User: The target is a signal transduction histidine kinase dimerisation/phosphoacceptor domain-containing protein from Bifidobacterium.

Target sequence: MHGNIASASHELKTLLAILYTRADLIEFRHKRDKSIDEPLNELRFDVDRMNMIISNLLDVVQADNPENTVNAAHDGVRGVIGKGKNATE

Starting minibinder: MDEDEIEEKELRKLANKIEGALYAFLSKLEKASKNNDPSTISKIIEDIKKLIEEFFELIEKIA

This is the structural model for those sequences.
């Protein structure tokens, strides 16, 4: 898991490059009086995906420690969004 | 101090800032698109491109 800092940095750069490309595409179409609905919808999908990737990066850095109270303290501000189960996590 | 721990802490801070910036950028663009406000759209894009460049530089300093 400790090698994940370099991997996480690479992934963040990739996400930023994707976002920059999307912004560029939106700008390009906007300046030519074209609809930006399509690239904006793509950006929305990408942002949701990027959020999941970033959240995963933050979790991986914490490492899996099943008995550790760090997860319990961290869960003190848990978001129970889209819960399918009660968090015994 | 362990350099991996310092890099990890800084990377976590930056990831949180990027996450917030992603949603702020999306929200502003969606609102400006709904309002058909072309000058606002151009400004938002300019602002986020500058911010992305700053994020890229910060990651380079950490990694």
């Amino acid at each position: 898991m400790h090698g994940n800092i370099a991997s996480a940095s690479h992934e963040l750069k990739t996400l930023l490059a994707i976002l920059y490309t999307r912004a560029d595409l939106i700008e390009f179409r906007h300046k030519r009086d074209k609809s930006i609905d399509e690239p904006l919808n793509e950006l929305r999908f990408d942002v949701d995906r990027m959020n999941m990737i970033i959240s995963n990066l933050l979790d991986v850095v914490q490492a899996d420690n099943p008995e550790n109270t760090v997860n319990a303290a961290h869960d003190g501000v848990r978001g129970v969004i889209g819960k399918g189960k009660n968090a015994t996590e | 101090m362990d350099e991996d721990e310092i890099e990890e802490k800084e990377l976590r801070k930056l990831a949180n800032k990027i996450e917030g910036a992603l949603y702020a950028f999306l929200s502003k663009l969606e609102k400006a698109s709904k309002n058909n406000d072309p000058s606002t759209i151009s400004k938002i894009i300019e602002d986020i491109k500058k911010l992305i460049e700053e994020f890229f530089e910060l990651i380079e300093k950490i990694a």

All structures and outcomes here are computed predictions, not measurements.

In the first trial, do the binder mutations A24→H and S33→Y favour or disfavour binding?

Expert: They are predicted to favour it. S33 only grazes the target's I36, D37 and L40, whereas the larger Y33 rests against all three and hydrogen-bonds to D37. Position 24 makes no lasting contact either way, so the tyrosine is the likelier cause, though it is not tested alone. Both mutations enter the running best.

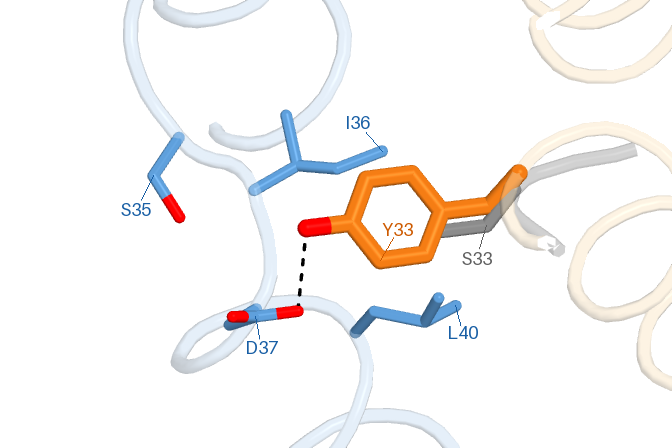
S33→Y beside target S35, I36, D37 and L40, with the old side chain gray, the new one orange and target residues blue. The close-ups each come from a single predicted structure, whose polar contacts are dashed; the text goes by what most predictions agree on, which may be fewer bonds.

User: Which way do E46→R and I52→A shift affinity?

Expert: Neither way; predicted affinity is about unchanged. Position 46 has no stable contact before or after. Alanine at 52 gives up the target's L16 and L19 and keeps Y20, while binder I45 and F55 gain contacts that may compensate. The running best stays.

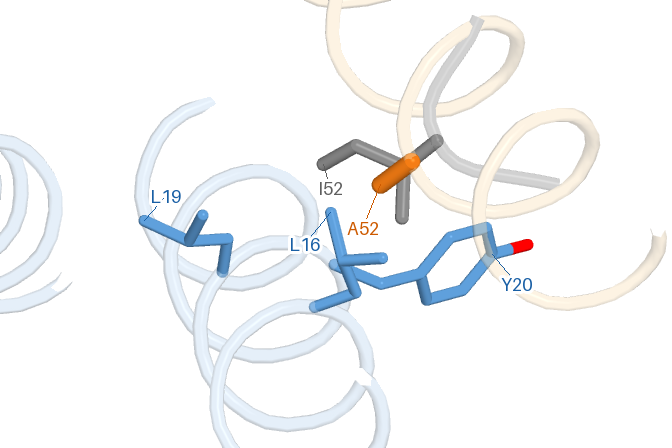
I52→A with target L16, L19 and Y20.

User: Do E19→L and L22→D improve affinity?

Expert: No, modelled affinity is steady, and neither is kept. Leucine at 19 retains the target's N51 and adds I54. Aspartate at 22 still meets the target's V47 and M50. A charge beside such nonpolar residues is usually costly, and the contacts don't explain why it is tolerated.

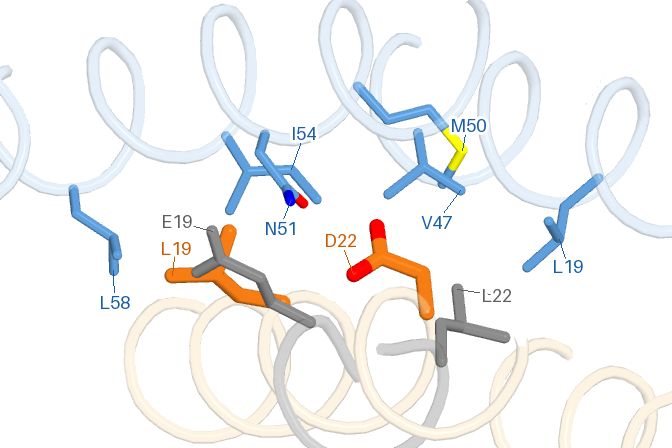
L22→D and E19→L near target V47, M50, N51 and I54.

User: Comment on how R12→S and I45→L affect binding.

Expert: They neither favour nor disfavour predicted binding. Serine loses R12's hydrogen bond to the target's L58 backbone. Leucine, a close match for isoleucine, keeps the target's I26 and E27 and adds A23. A loss and a gain may cancel, or both may be minor. Neither is carried forward.

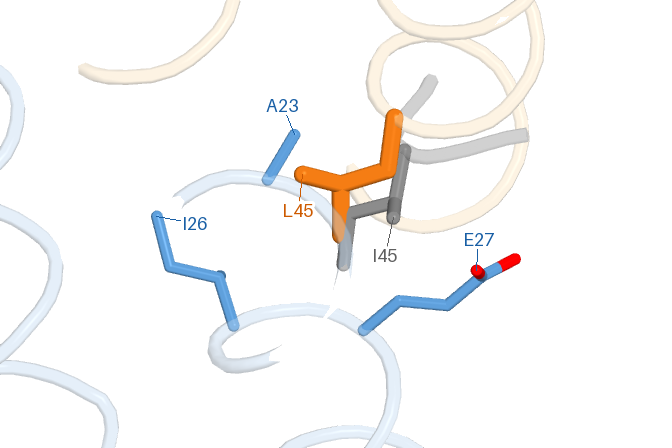
I45→L against target A23, I26 and E27.

User: Predict the direction for A15→Q with I45→F.

Expert: Downward; predicted affinity drops sharply. Q15 keeps the target's I54 and hydrogen-bonds to S55, and F45 adds A23 to I26 and E27. But the binder shifts, its E8 leaving the target's I5 and its L11 leaving A8 and L12. Extra bulk at either position may prevent the earlier fit. Both are discarded.

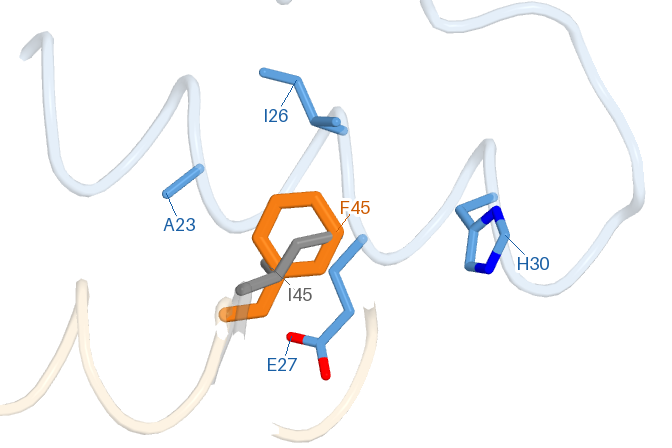
I45→F near target A23, I26, E27 and H30, with the old binder laid onto the new pose.

User: Is affinity better with S42→A and I52→A?

Expert: No, it is expected to hold level, so the running best stands. Alanine at 42 lacks the hydroxyl that hydrogen-bonds to the target's H30, and A52 again keeps only Y20. Two neutral trials suggest that position 52 can spare its bulk.

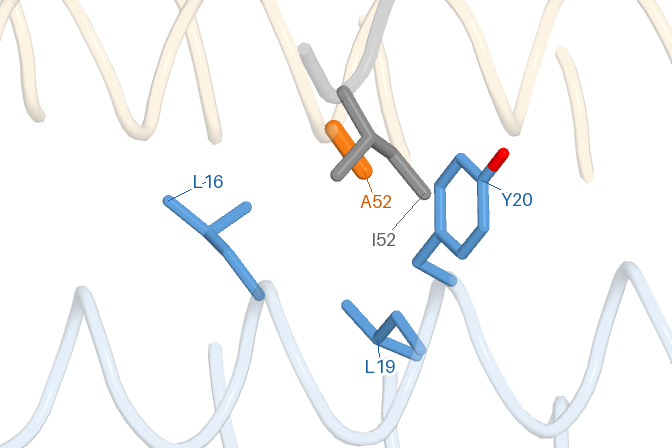
I52→A beside target L16, L19 and Y20.

User: Do I48→T and E53→F help or hinder binding?

Expert: Neither, in the prediction, and they are not adopted. I48 only brushes the target's A23, and threonine makes no stable contact. Phenylalanine at 53 loses the glutamate's hydrogen bond and contact with the target's Y20, so that interaction seems dispensable here.

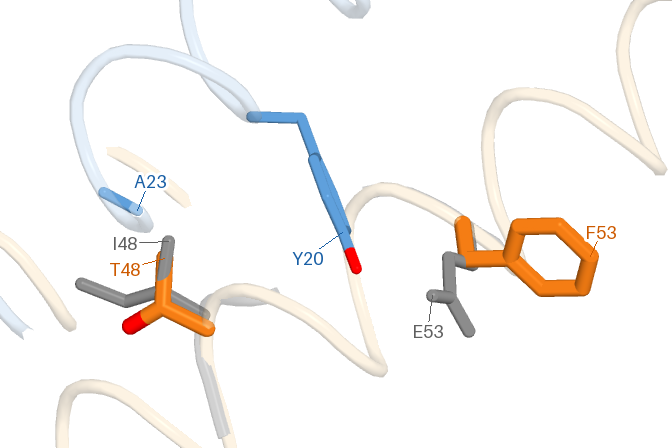
E53→F and I48→T near target Y20 and A23.

User: Where do I45→R and E53→L take affinity?

Expert: Far downward in the prediction, and both are rejected. No reliable bound arrangement emerges, so the new contacts are unknown. Since position 53 tolerates losing its glutamate in the previous trial, I suspect the long, charged arginine, which replaces a compact side chain against the target's I26 and E27. The pair cannot prove that.

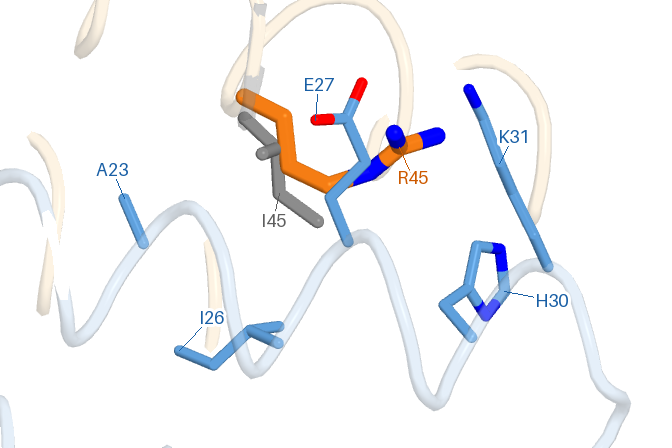
I45→R near target I26, E27, H30 and K31, with the variant laid onto the earlier design's pose.

User: Tell me whether I18→L and E19→R improve affinity.

Expert: Yes, predicted affinity improves. Leucine at 18 touches the target's L16 and M50, as isoleucine does. E19 merely lies against the target's N51, while the longer arginine donates hydrogen bonds to N51 and S55 and leans on I54. Leucine at 19 also reaches I54 in a trial without gain, so the hydrogen bonds plausibly matter, although I18→L may contribute. Both join the running best.

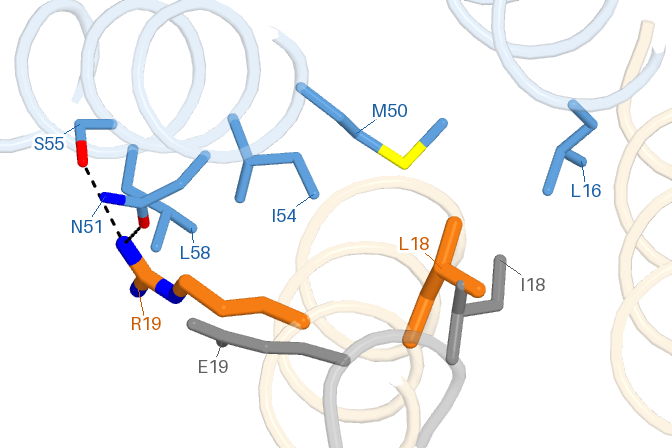
E19→R and I18→L with target L16, M50, N51, I54 and S55.

User: Are E5→M and A63→V favourable or unfavourable for binding?

Expert: They are predicted to be neither. Position 5 makes no lasting contact in either form. Valine at the binder's end firms up a faint contact with the target's S9, apparently too peripheral to matter. The running best is unchanged.

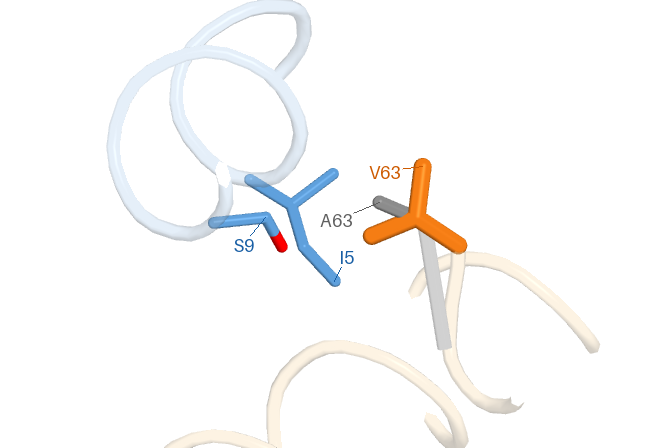
A63→V near target I5 and S9.

User: In which direction do L22→W and K49→N move affinity?

Expert: Steeply downward, as modelled. Tryptophan adds the target's V47 and M50 to L19, but binder L11 loses target L12 and binder L18 loses target L16, perhaps through crowding. Neutral N49 keeps the target's Y20 but gives up A23 and the lysine's salt bridges to D24 and E27. Either mutation could be responsible, and neither is kept.

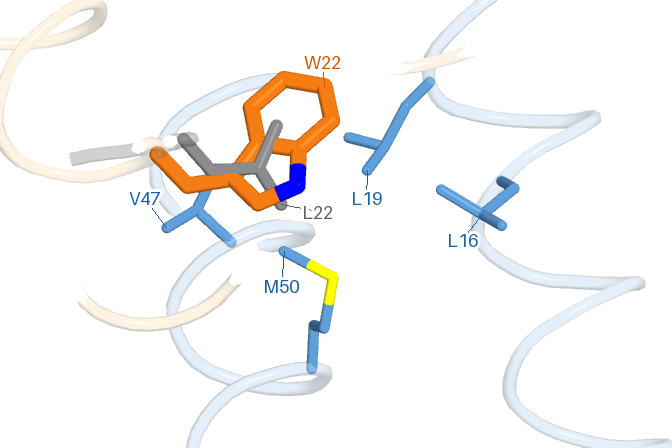
L22→W among target L16, L19, V47 and M50.

User: Does affinity improve with L11→I and I45→A?

Expert: No, computed affinity drops, and both are set aside. L11 sits against the target's L12 and L57, which the differently branched isoleucine only skims. Alanine at 45 keeps the target's E27 but falls short of I26. Both mutations loosen nonpolar contact, which may explain the decline.

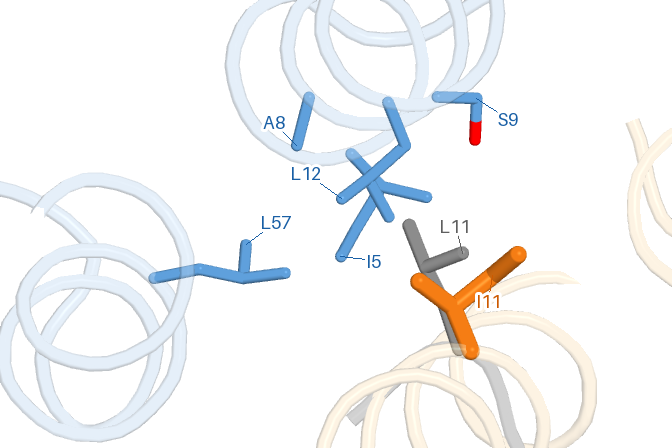
L11→I near target I5, A8, S9, L12 and L57.

User: How do K49→D and E53→L bear on binding?

Expert: They disfavour predicted binding, so the running best remains. Aspartate removes the salt bridges to the target's D24 and E27 and puts a negative charge near E27. L53 loses the target's Y20, but so does F53 in a neutral trial. That points toward position 49, as does the decline in the asparagine trial.

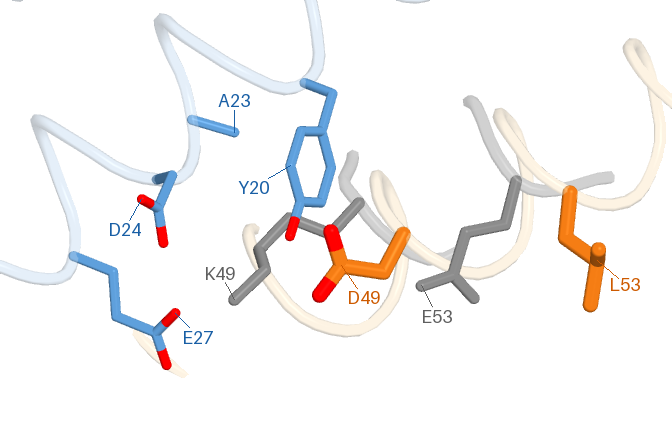
K49→D and E53→L facing target Y20, A23, D24 and E27.

User: Do N16→V and I59→L send affinity up or down?

Expert: Neither; expected affinity is much the same, and they are not retained. Position 16 touches the target's L58 either way. Leucine at 59 keeps the target's L12 and K13 and trades close contact with S9 for a backbone hydrogen bond, apparently an even exchange.

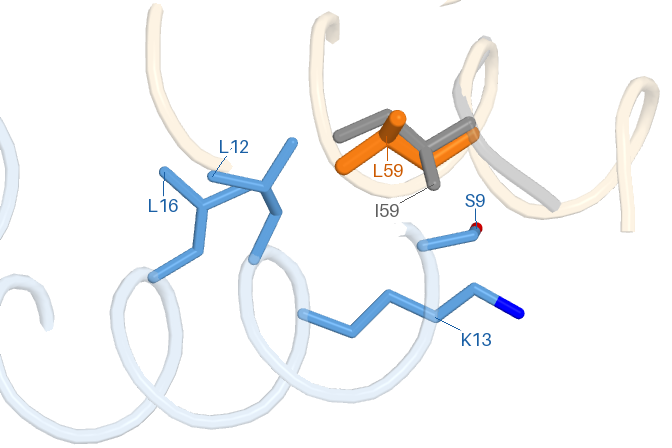
I59→L near target S9, L12, K13 and L16, with the old binder laid onto the new pose.

User: Do E7→I and P38→S raise affinity?

Expert: No, predicted affinity holds steady. Isoleucine at 7 sits more closely against the target's I5. Serine at 38 keeps the backbone hydrogen bond to the target's H30 and adds one through its side chain. These additions at the ends of the interface seem to offer little, and the running best stays.

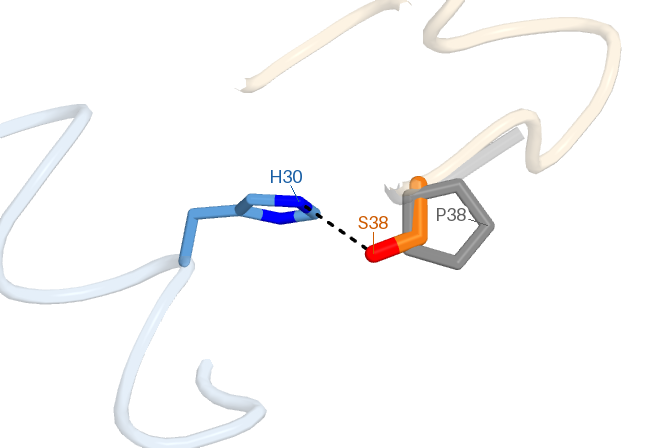
P38→S beside target H30.

User: Comment on whether L26→Y and E30→I favour binding.

Expert: They are predicted to disfavour it. Tyrosine keeps the target's L43 and R44 and hydrogen-bonds to the L40 backbone, but loses V47. Isoleucine at 30 keeps the target's L40 but cannot form the salt bridge to R44. The new hydrogen bond apparently fails to offset these losses, so neither mutation is carried forward.

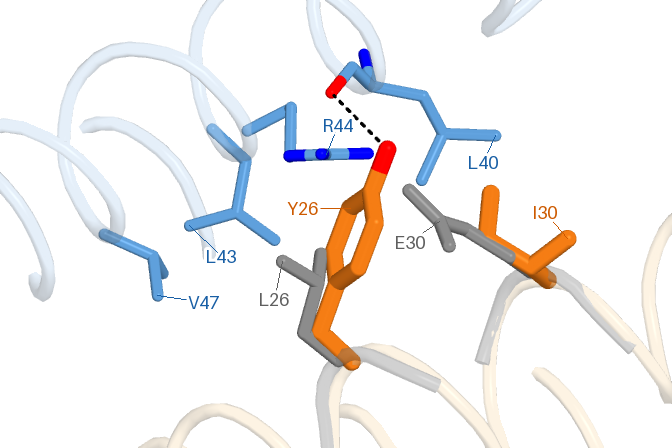
L26→Y and E30→I with target L40, L43, R44 and V47.

User: Which design is best overall, and what does this target want?

Expert: The best carries I18→L, E19→R, A24→H and S33→Y. Its predicted binding is far better than the starting design's, with a confidently modelled interface.

Final sequence: MDEDEIEEKELRKLANKLRGALYHFLSKLEKAYKNNDPSTISKIIEDIKKLIEEFFELIEKIA

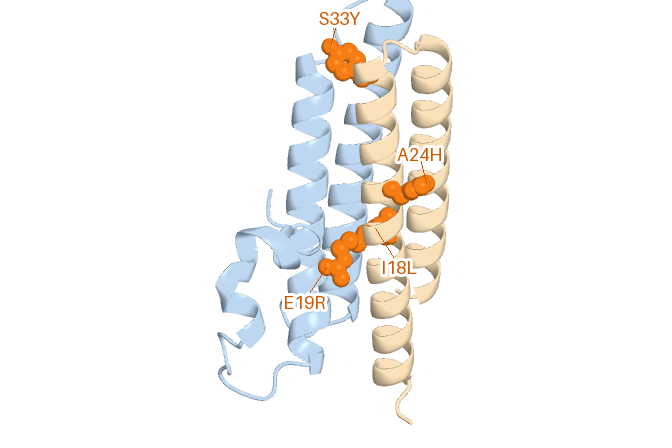
The final complex, with the target pale blue, the binder pale orange and side chains that differ from the start as orange spheres.

The predictions favour two binder helices presenting medium-sized nonpolar side chains: L11 against target L12 and L57, L18 against L16 and M50, L26 against L43 and V47, and isoleucine or leucine at 45 against I26.

Around these, they favour long side chains that pack and hydrogen-bond together: binder Y33 at target I36, D37 and L40, and binder R19 at N51, I54 and S55. They also favour matched charges, with binder K49 facing target D24 and E27, and binder E30 facing R44. Binder positions 42, 52 and 53 appear more forgiving.

The predictions argue against removing those salt bridges, placing a bulky, charged or tiny residue at 45, enlarging 15, 22 or 26, and swapping L11 for isoleucine. Because mutations come in pairs, each individual preference is an inference. Extra contacts alone do not suffice: the predictions favour additions that leave the existing fit and charge pairing intact.